The binder covered a surface of the eukaryotic small ribosomal subunit protein uS8c made up of strands, a short helical stretch and neighboring loops. Exposed aromatic and aliphatic side chains lay there among charged ones. All structures and outcomes described here were computed, and no affinity was measured.

Target sequence: MSTDTFSNLLTQLRNAVDKGQKTVFLPKTKYSQKIVEILFQERLIDHFEEVCKEGTNDIFLQVALKYKNKKPVFSNLKRISKPGLRIYTRHKDITKVFNGIGITLISTSKGIMTDKNAAKLGLGGELLCSIW

Starting binder, a 67-residue minibinder: SREARIKERIANLLMESVPFVLKLKRERDFKRLHRLFMAFYNGGDIEEILEEAEELLAELREADANQ

Modelled complex:
């Protein structure tokens, strides 16, 4: 029983990539929809679509994972903030660590976005994860 | 494989260092951590990076404990 839907999302993505799967099905939520949209915009996944699994009324996101030369496009999907250790910071400090290294997702007052977009808007927030 | 396990350990060490660096706010720690991320991301010597990442995290933990 995971109490954190974001951690469940990251685990599902990580497991699918580790197994070399072509697709993964993620339960559709506001978090999963936004994160998958960002992954698509950052070219970390090939595409995604909404699907309804047979025998349920639940809507899933079918995500087509992206591989280059038989290797996943991203090798690391690591959580930063955890329920017992929430990490809040300014966009400037994130840039000092992560500039030029994949993407970092931040939960801001304007929603979940990348470190680059947060820097453009001058927003800080909670560091969710880093993908590289 | 051995290489894959070393890479996973490096990734975990670097990510574990992030909250300490953000807490301590020492410019040298930001620079060290960023250099290790860049070296790892660009395919540097994984055994050398592992040793340096272990040293960094140990130094960060010691600095945090002395605050």
């Amino acid at each position: 029983m995971s109490t954190d839907t974001f951690s469940n999302l990251l685990t599902q993505l990580r497991n699918a990539v580790d197994k070399g799967q072509k697709t993964v099905f993620l339960p559709k939520t506001k978090y999963s929809q936004k994160i998958v949209e960002i992954l698509f915009q950052e070219r970390l996944i090939d595409h995604f679509e909404e699907v309804c699994k047979e025998g349920t009324n639940d809507i899933f996101l079918q995500v087509a994972l992206k591989y280059k030369n038989k290797k996943p496009v991203f090798s690391n999907l690591k959580r930063i903030s955890k329920p017992g250790l929430r990490i809040y910071t300014r966009h400037k400090d994130i840039t000092k660590v992560f500039n030029g290294i994949g993407i970092t997702l931040i939960s801001t007052s304007k929603g979940i976005m990348t470190d680059k977009n947060a820097a453009k808007l001058g927003l800080g927030g909670e560091l969710l994860c880093s993908i590289w | 494989s051995r290489e894959a396990r070393i890479k996973e350990r490096i990734a975990n060490l670097l990510m574990e260092s992030v909250p300490f660096v953000l807490k301590l706010k020492r410019e040298r720690d930001f620079k060290r951590l960023h250099r290790l991320f860049m070296a790892f991301y660009n395919g540097g010597d994984i055994e050398e990076i592992l040793e340096e990442a272990e040293e960094l995290l140990a130094e960060l933990r010691e600095a945090d404990a002395n605050q």

The first variant carried E8D. Glu8, in the binder's first helix, formed a salt bridge with Lys78 on a target strand. Predicted affinity was essentially unchanged, and the starting design remained the running best. Asp8 kept the salt bridge despite its shorter reach.

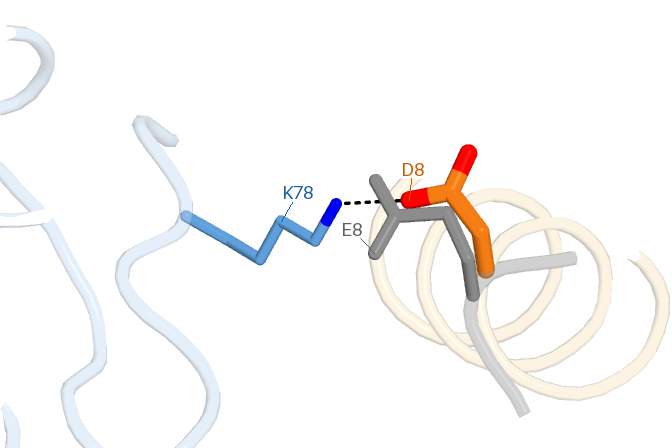
E8D beside target Lys78, with the old side chain in gray, the new one in orange and the target in blue. Only one of the repeated predictions is pictured each time, with dashes for its possible hydrogen bonds; the text goes by what most predictions agree on, which may be fewer bonds.

Y41Q replaced a tyrosine in the second helix that rested against the target's Ile101 and Trp132. Predicted affinity rose, and this variant became the running best. Gln41 traded those contacts for a hydrogen bond to the backbone of target Gly100. A slimmer, flexible side chain may have fitted beside this loop more easily than the ring.

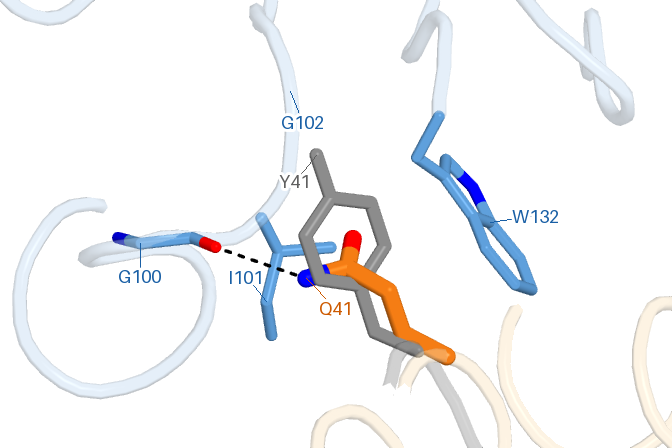
Y41Q with target Gly100, Ile101, Gly102 and Trp132.

In L33F+F40Y, two second-helix residues changed: Leu33, which touched target Val97, and Phe40, which lay against target Trp132. Predicted affinity was lower, so neither was kept. Both new residues retained those partners, and Tyr40 added a hydrogen bond to target Asn76. However, the binder's His34 and Phe37 lost Val97, and its Phe30 lost Asp93. The added bulk may have displaced the helix, although neither mutation could be blamed individually.

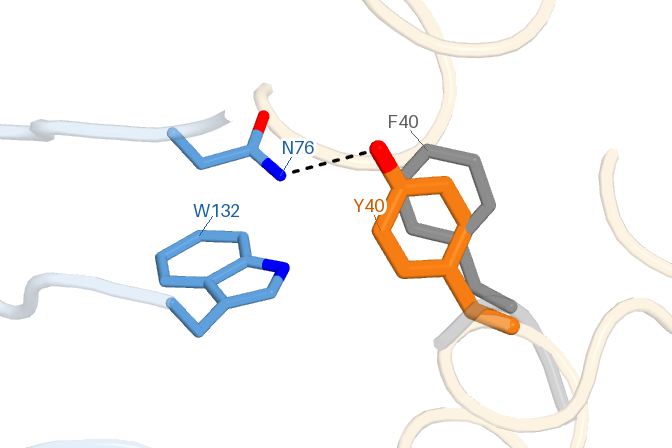
F40Y with target Asn76 and Trp132.

H34M altered a second-helix histidine that leaned on target Val97 and hydrogen-bonded to the backbone of target Asn99. Predicted affinity fell sharply, and the mutation was dropped. The variant could not be placed reliably on the target, so its contacts were unknown. Methionine lacks the ring nitrogens of histidine, which made loss of the hydrogen bond a plausible cause.

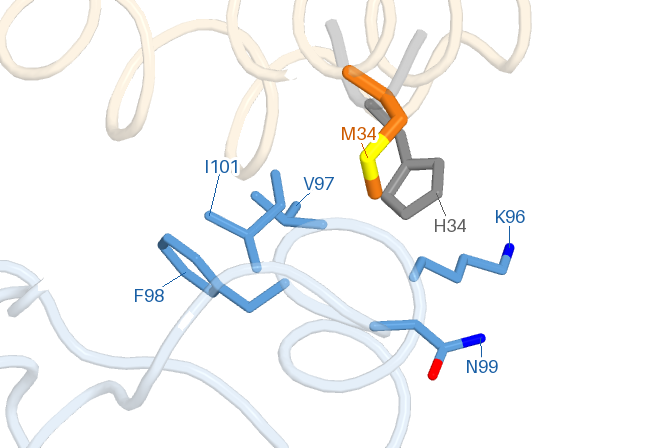
H34M with target Lys96, Val97, Phe98, Asn99 and Ile101.

The next mutation, P19K, lay in the first helix, where Pro19 met the target's loop residue Ile87. The variant had lower predicted affinity and was set aside. Lys19 still reached Ile87 but brought a positive charge near target Lys82. Repulsion may have added to the cost of losing proline's compact, rigid ring.

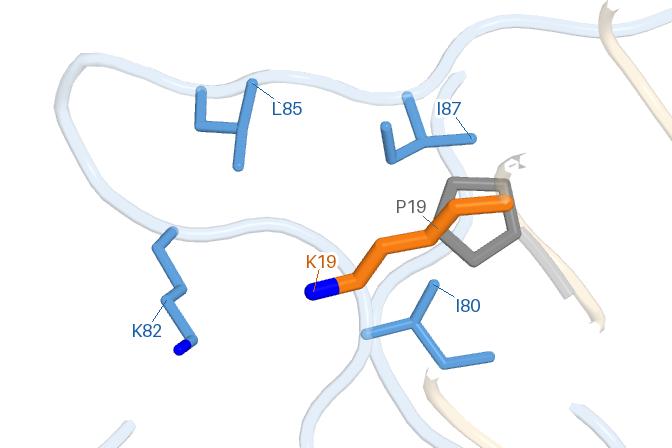
P19K with target Ile80, Lys82, Leu85 and Ile87.

H34D put a carboxylate in place of the histidine that contacted target Val97 and Asn99. Predicted affinity was much lower, and His34 stayed. Asp34 only grazed target Lys96 and Asn99, while the binder's Gln41 exchanged its Gly100 hydrogen bond for contact with Ile101. Aspartate was probably too short and polar to reproduce either of histidine's interactions.

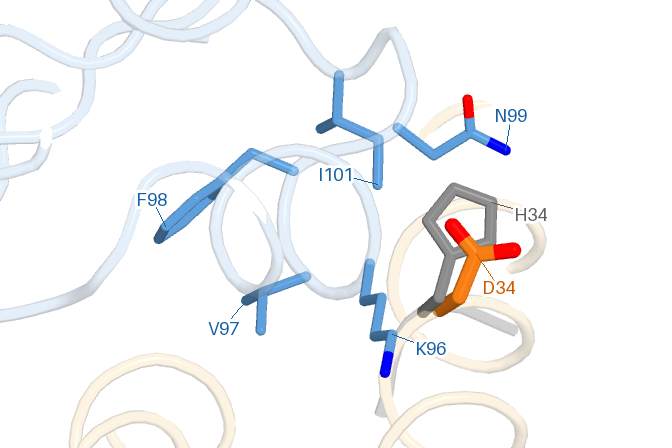
H34D with target Lys96, Val97, Phe98, Asn99 and Ile101.

A11W+M15L changed adjacent turns of the first helix. Ala11 touched target Trp132, and Met15 spread across target Lys78, Ile80, Phe98, Ser130 and Trp132. A large drop in predicted affinity ruled the pair out. Trp11 contacted Lys78, Ser130 and Trp132, but Leu15 retained only Ile80. Although the binder's Gln41 gained contacts, its Asn12, Val18 and Phe37 each lost one. Crowding by the indole, the shorter reach of leucine, or both may have been responsible.

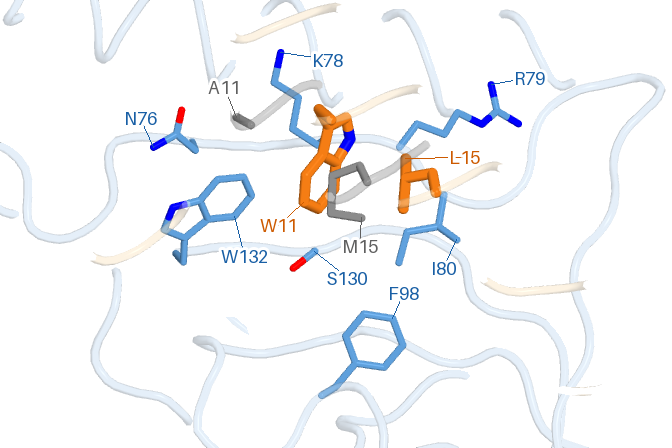
A11W+M15L with target Asn76, Lys78, Arg79, Ile80, Phe98, Ser130 and Trp132.

E8A removed the carboxylate that paired with target Lys78. Predicted affinity held about level, and the running best kept Glu8. Ala8 made no persistent contact with the target. The salt bridge therefore seemed to contribute little, as is common for ion pairs exposed to water.

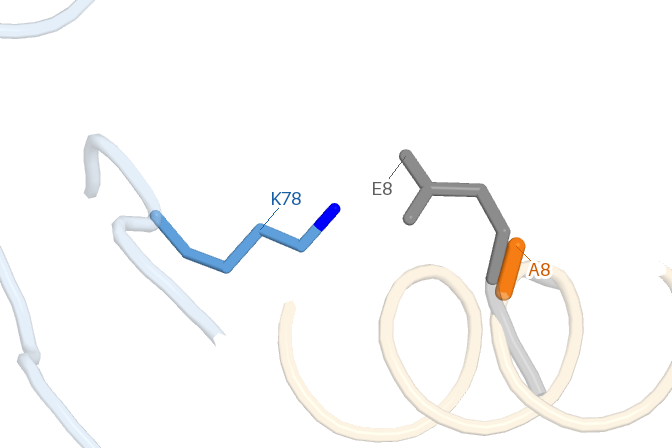
E8A with target Lys78.

P19S substituted a small polar residue for the proline against target Ile87. Predicted affinity declined, and proline was retained. Ser19 still touched Ile87, so the contacts did not explain the result. Since both lysine and serine fared worse, proline's nonpolar ring or its effect on helix shape probably mattered, beyond any question of charge.

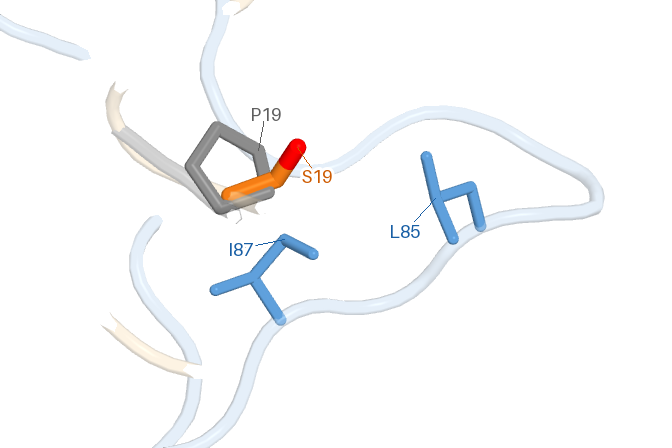
P19S with target Leu85 and Ile87.

F30T shortened a second-helix residue whose ring lay across Asp93, Lys96 and Val97 of the target's helix. This lowered predicted affinity and was not carried forward. Thr30 reached only Lys96 and Val97. The binder's Leu22 also lost target Thr89, and its Phe37 lost Val97, suggesting that the broad ring helped seat the surrounding side chains.

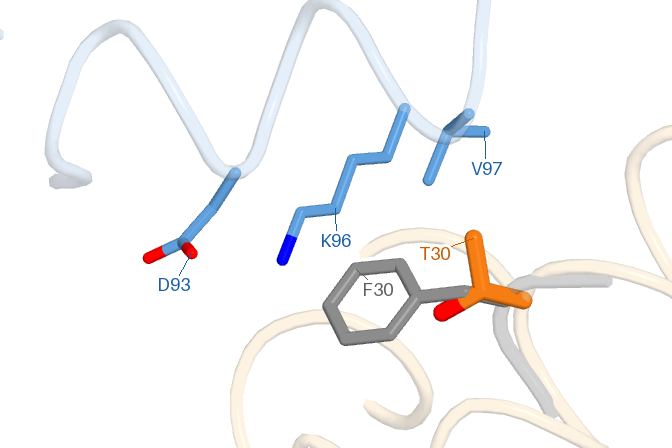
F30T with target Asp93, Lys96 and Val97.

Q41I exchanged the glutamine bonded to the backbone of target Gly100 for a branched hydrocarbon. Predicted affinity was about the same, so Gln41 remained. Ile41 rested on target Ile101 and Trp132, as tyrosine had. Polar and nonpolar residues could thus serve equally, and the earlier gain may have owed more to removing the bulky ring than to the hydrogen bond.

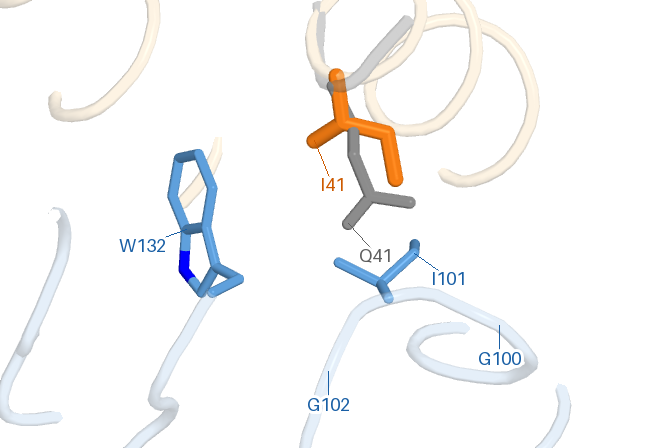
Q41I with target Gly100, Ile101, Gly102 and Trp132.

F37L reduced a second-helix residue that contacted target Val97, Phe98, Ile101 and Trp132. Predicted affinity was higher, making Y41Q+F37L the running best. Leu37 held on to Phe98 and Ile101. The binder's Met15 lost Ser130, but its Ala11 reached Lys78 and its Gln41 gained a hydrogen bond to the backbone of Gly102. The smaller residue may have let the helices settle more closely while keeping this site hydrophobic.

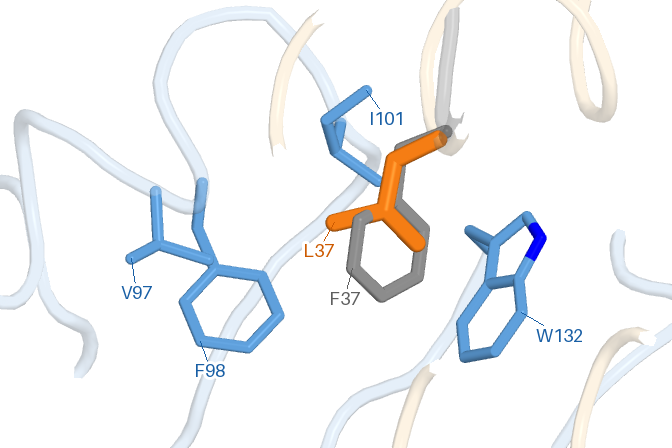
F37L with target Val97, Phe98, Ile101 and Trp132.

M38K+F40D introduced two charges into the second helix, where Met38 touched target Ile101 and Phe40 touched target Trp132. Predicted affinity increased, and both mutations joined the running best. Lys38 merely brushed Gly100 and Ile101, whereas Asp40 hydrogen-bonded to target Asn76 and Trp132. The binder's His34 and Gln41 also came against Ile101. A carboxylate can accept hydrogen bonds from both an amide and an indole NH, which offered a likely explanation, but the two mutations were not tested separately.

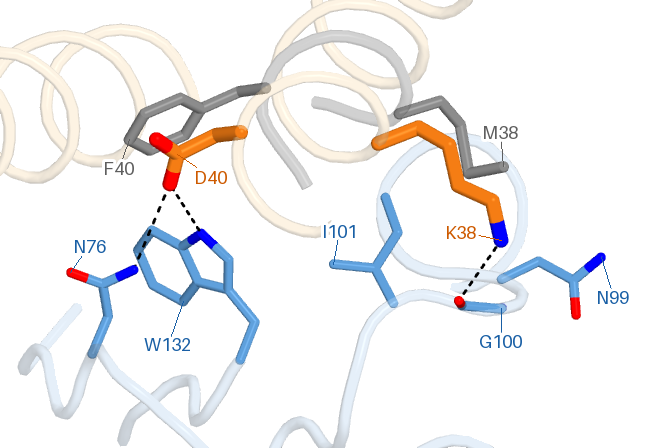
M38K+F40D with target Asn76, Asn99, Gly100, Ile101 and Trp132.

H34L replaced the histidine, which by now contacted target Ile101 as well as Val97 and the Asn99 backbone. The variant's predicted affinity was far lower, and it was discarded. Leu34 kept only Ile101. The binder's Leu22 shifted from Thr89 to Val97, its Phe30 lost Asp93, and its Leu33 lost Val97. Together with methionine and aspartate, this suggested that the site needed histidine's combination of a flat ring and a hydrogen bond.

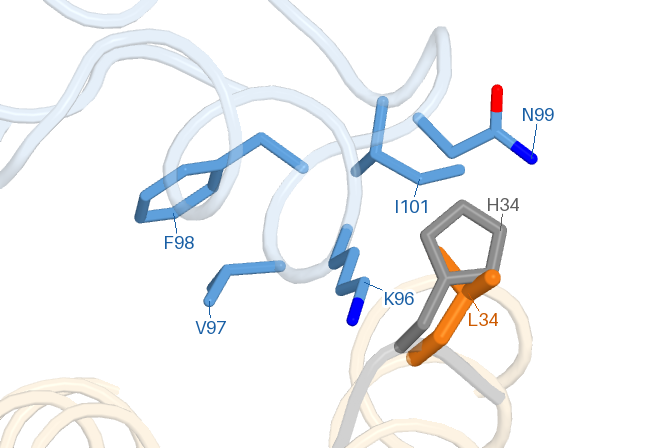
H34L with target Lys96, Val97, Phe98, Asn99 and Ile101.

A11V+K38R enlarged Ala11, which sat against target Lys78 and Trp132, and Lys38, which lay just within reach of target Gly100 and Ile101. Predicted affinity dropped steeply, leaving the running best as it was. Val11 kept both partners, and Arg38 hydrogen-bonded to the Asn99 backbone. Yet the binder's Met15 lost Ile80, its His34 lost Ile101, and its Leu37 lost a contact it had acquired with Trp132. The branched valine may have wedged the surfaces apart, though arginine could also have contributed.

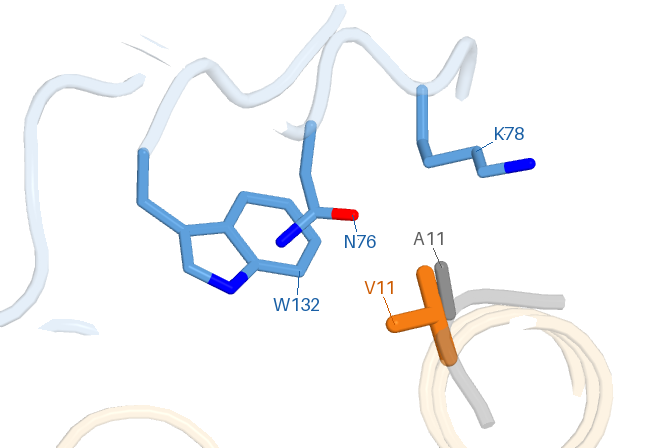
A11V with target Asn76, Lys78 and Trp132.

N12D gave a negative charge to a first-helix residue that hydrogen-bonded to target Lys78. Predicted affinity scarcely moved, and Asn12 was kept. Asp12 formed a salt bridge with the same lysine, apparently an even exchange for the neutral bond.

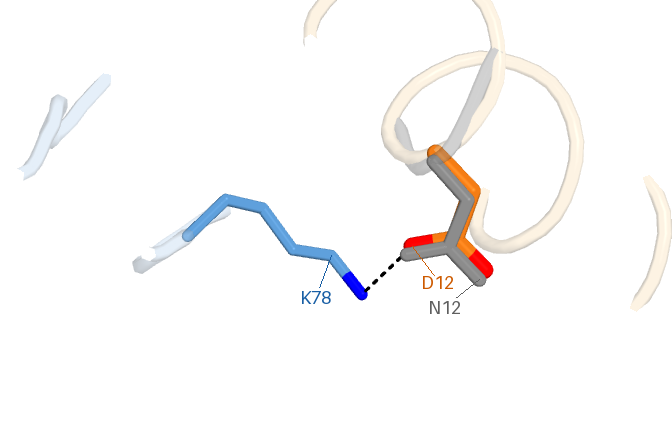
N12D with target Lys78.

The best design overall was F37L+M38K+F40D+Y41Q. Its predicted affinity was far higher than that of the starting binder, and its interface was modelled with confidence.

Final binder: SREARIKERIANLLMESVPFVLKLKRERDFKRLHRLLKADQNGGDIEEILEEAEELLAELREADANQ

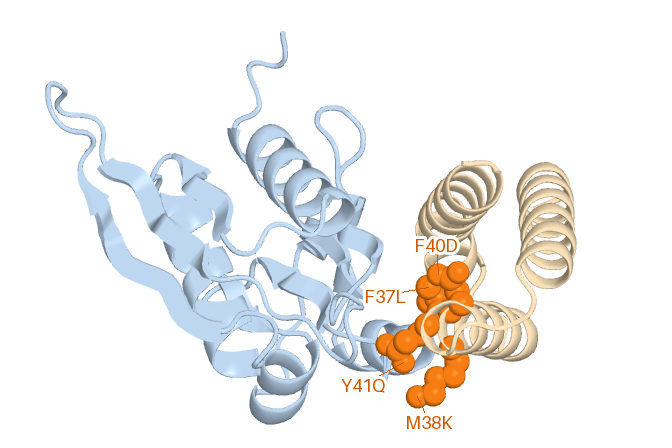
The final complex, with the target in pale blue, the binder in pale orange and the side chains that differ from the start as orange spheres.

The predictions favored a binder that covered the target's hydrophobic surface without crowding it. The clearest preference was for His34, against target Val97 and Ile101 and bonded to the Asn99 backbone. Binder position 30 favored a broad aromatic ring over the target helix, position 19 proline against Ile87, and position 37 leucine over phenylalanine. Beside the target's glycine-containing loop, position 41 accepted glutamine or isoleucine. Evidence from paired mutations, which was less certain, favored a small Ala11 and a long, flexible Met15 near target Trp132, along with Lys38 and a hydrogen-bonding Asp40. Charge at positions 8 and 12, opposite target Lys78, made little difference. The changes to avoid, by these predictions, were replacing His34 or Pro19, shrinking Phe30 and, more tentatively, adding bulk at position 11 or at positions 33 and 40 together.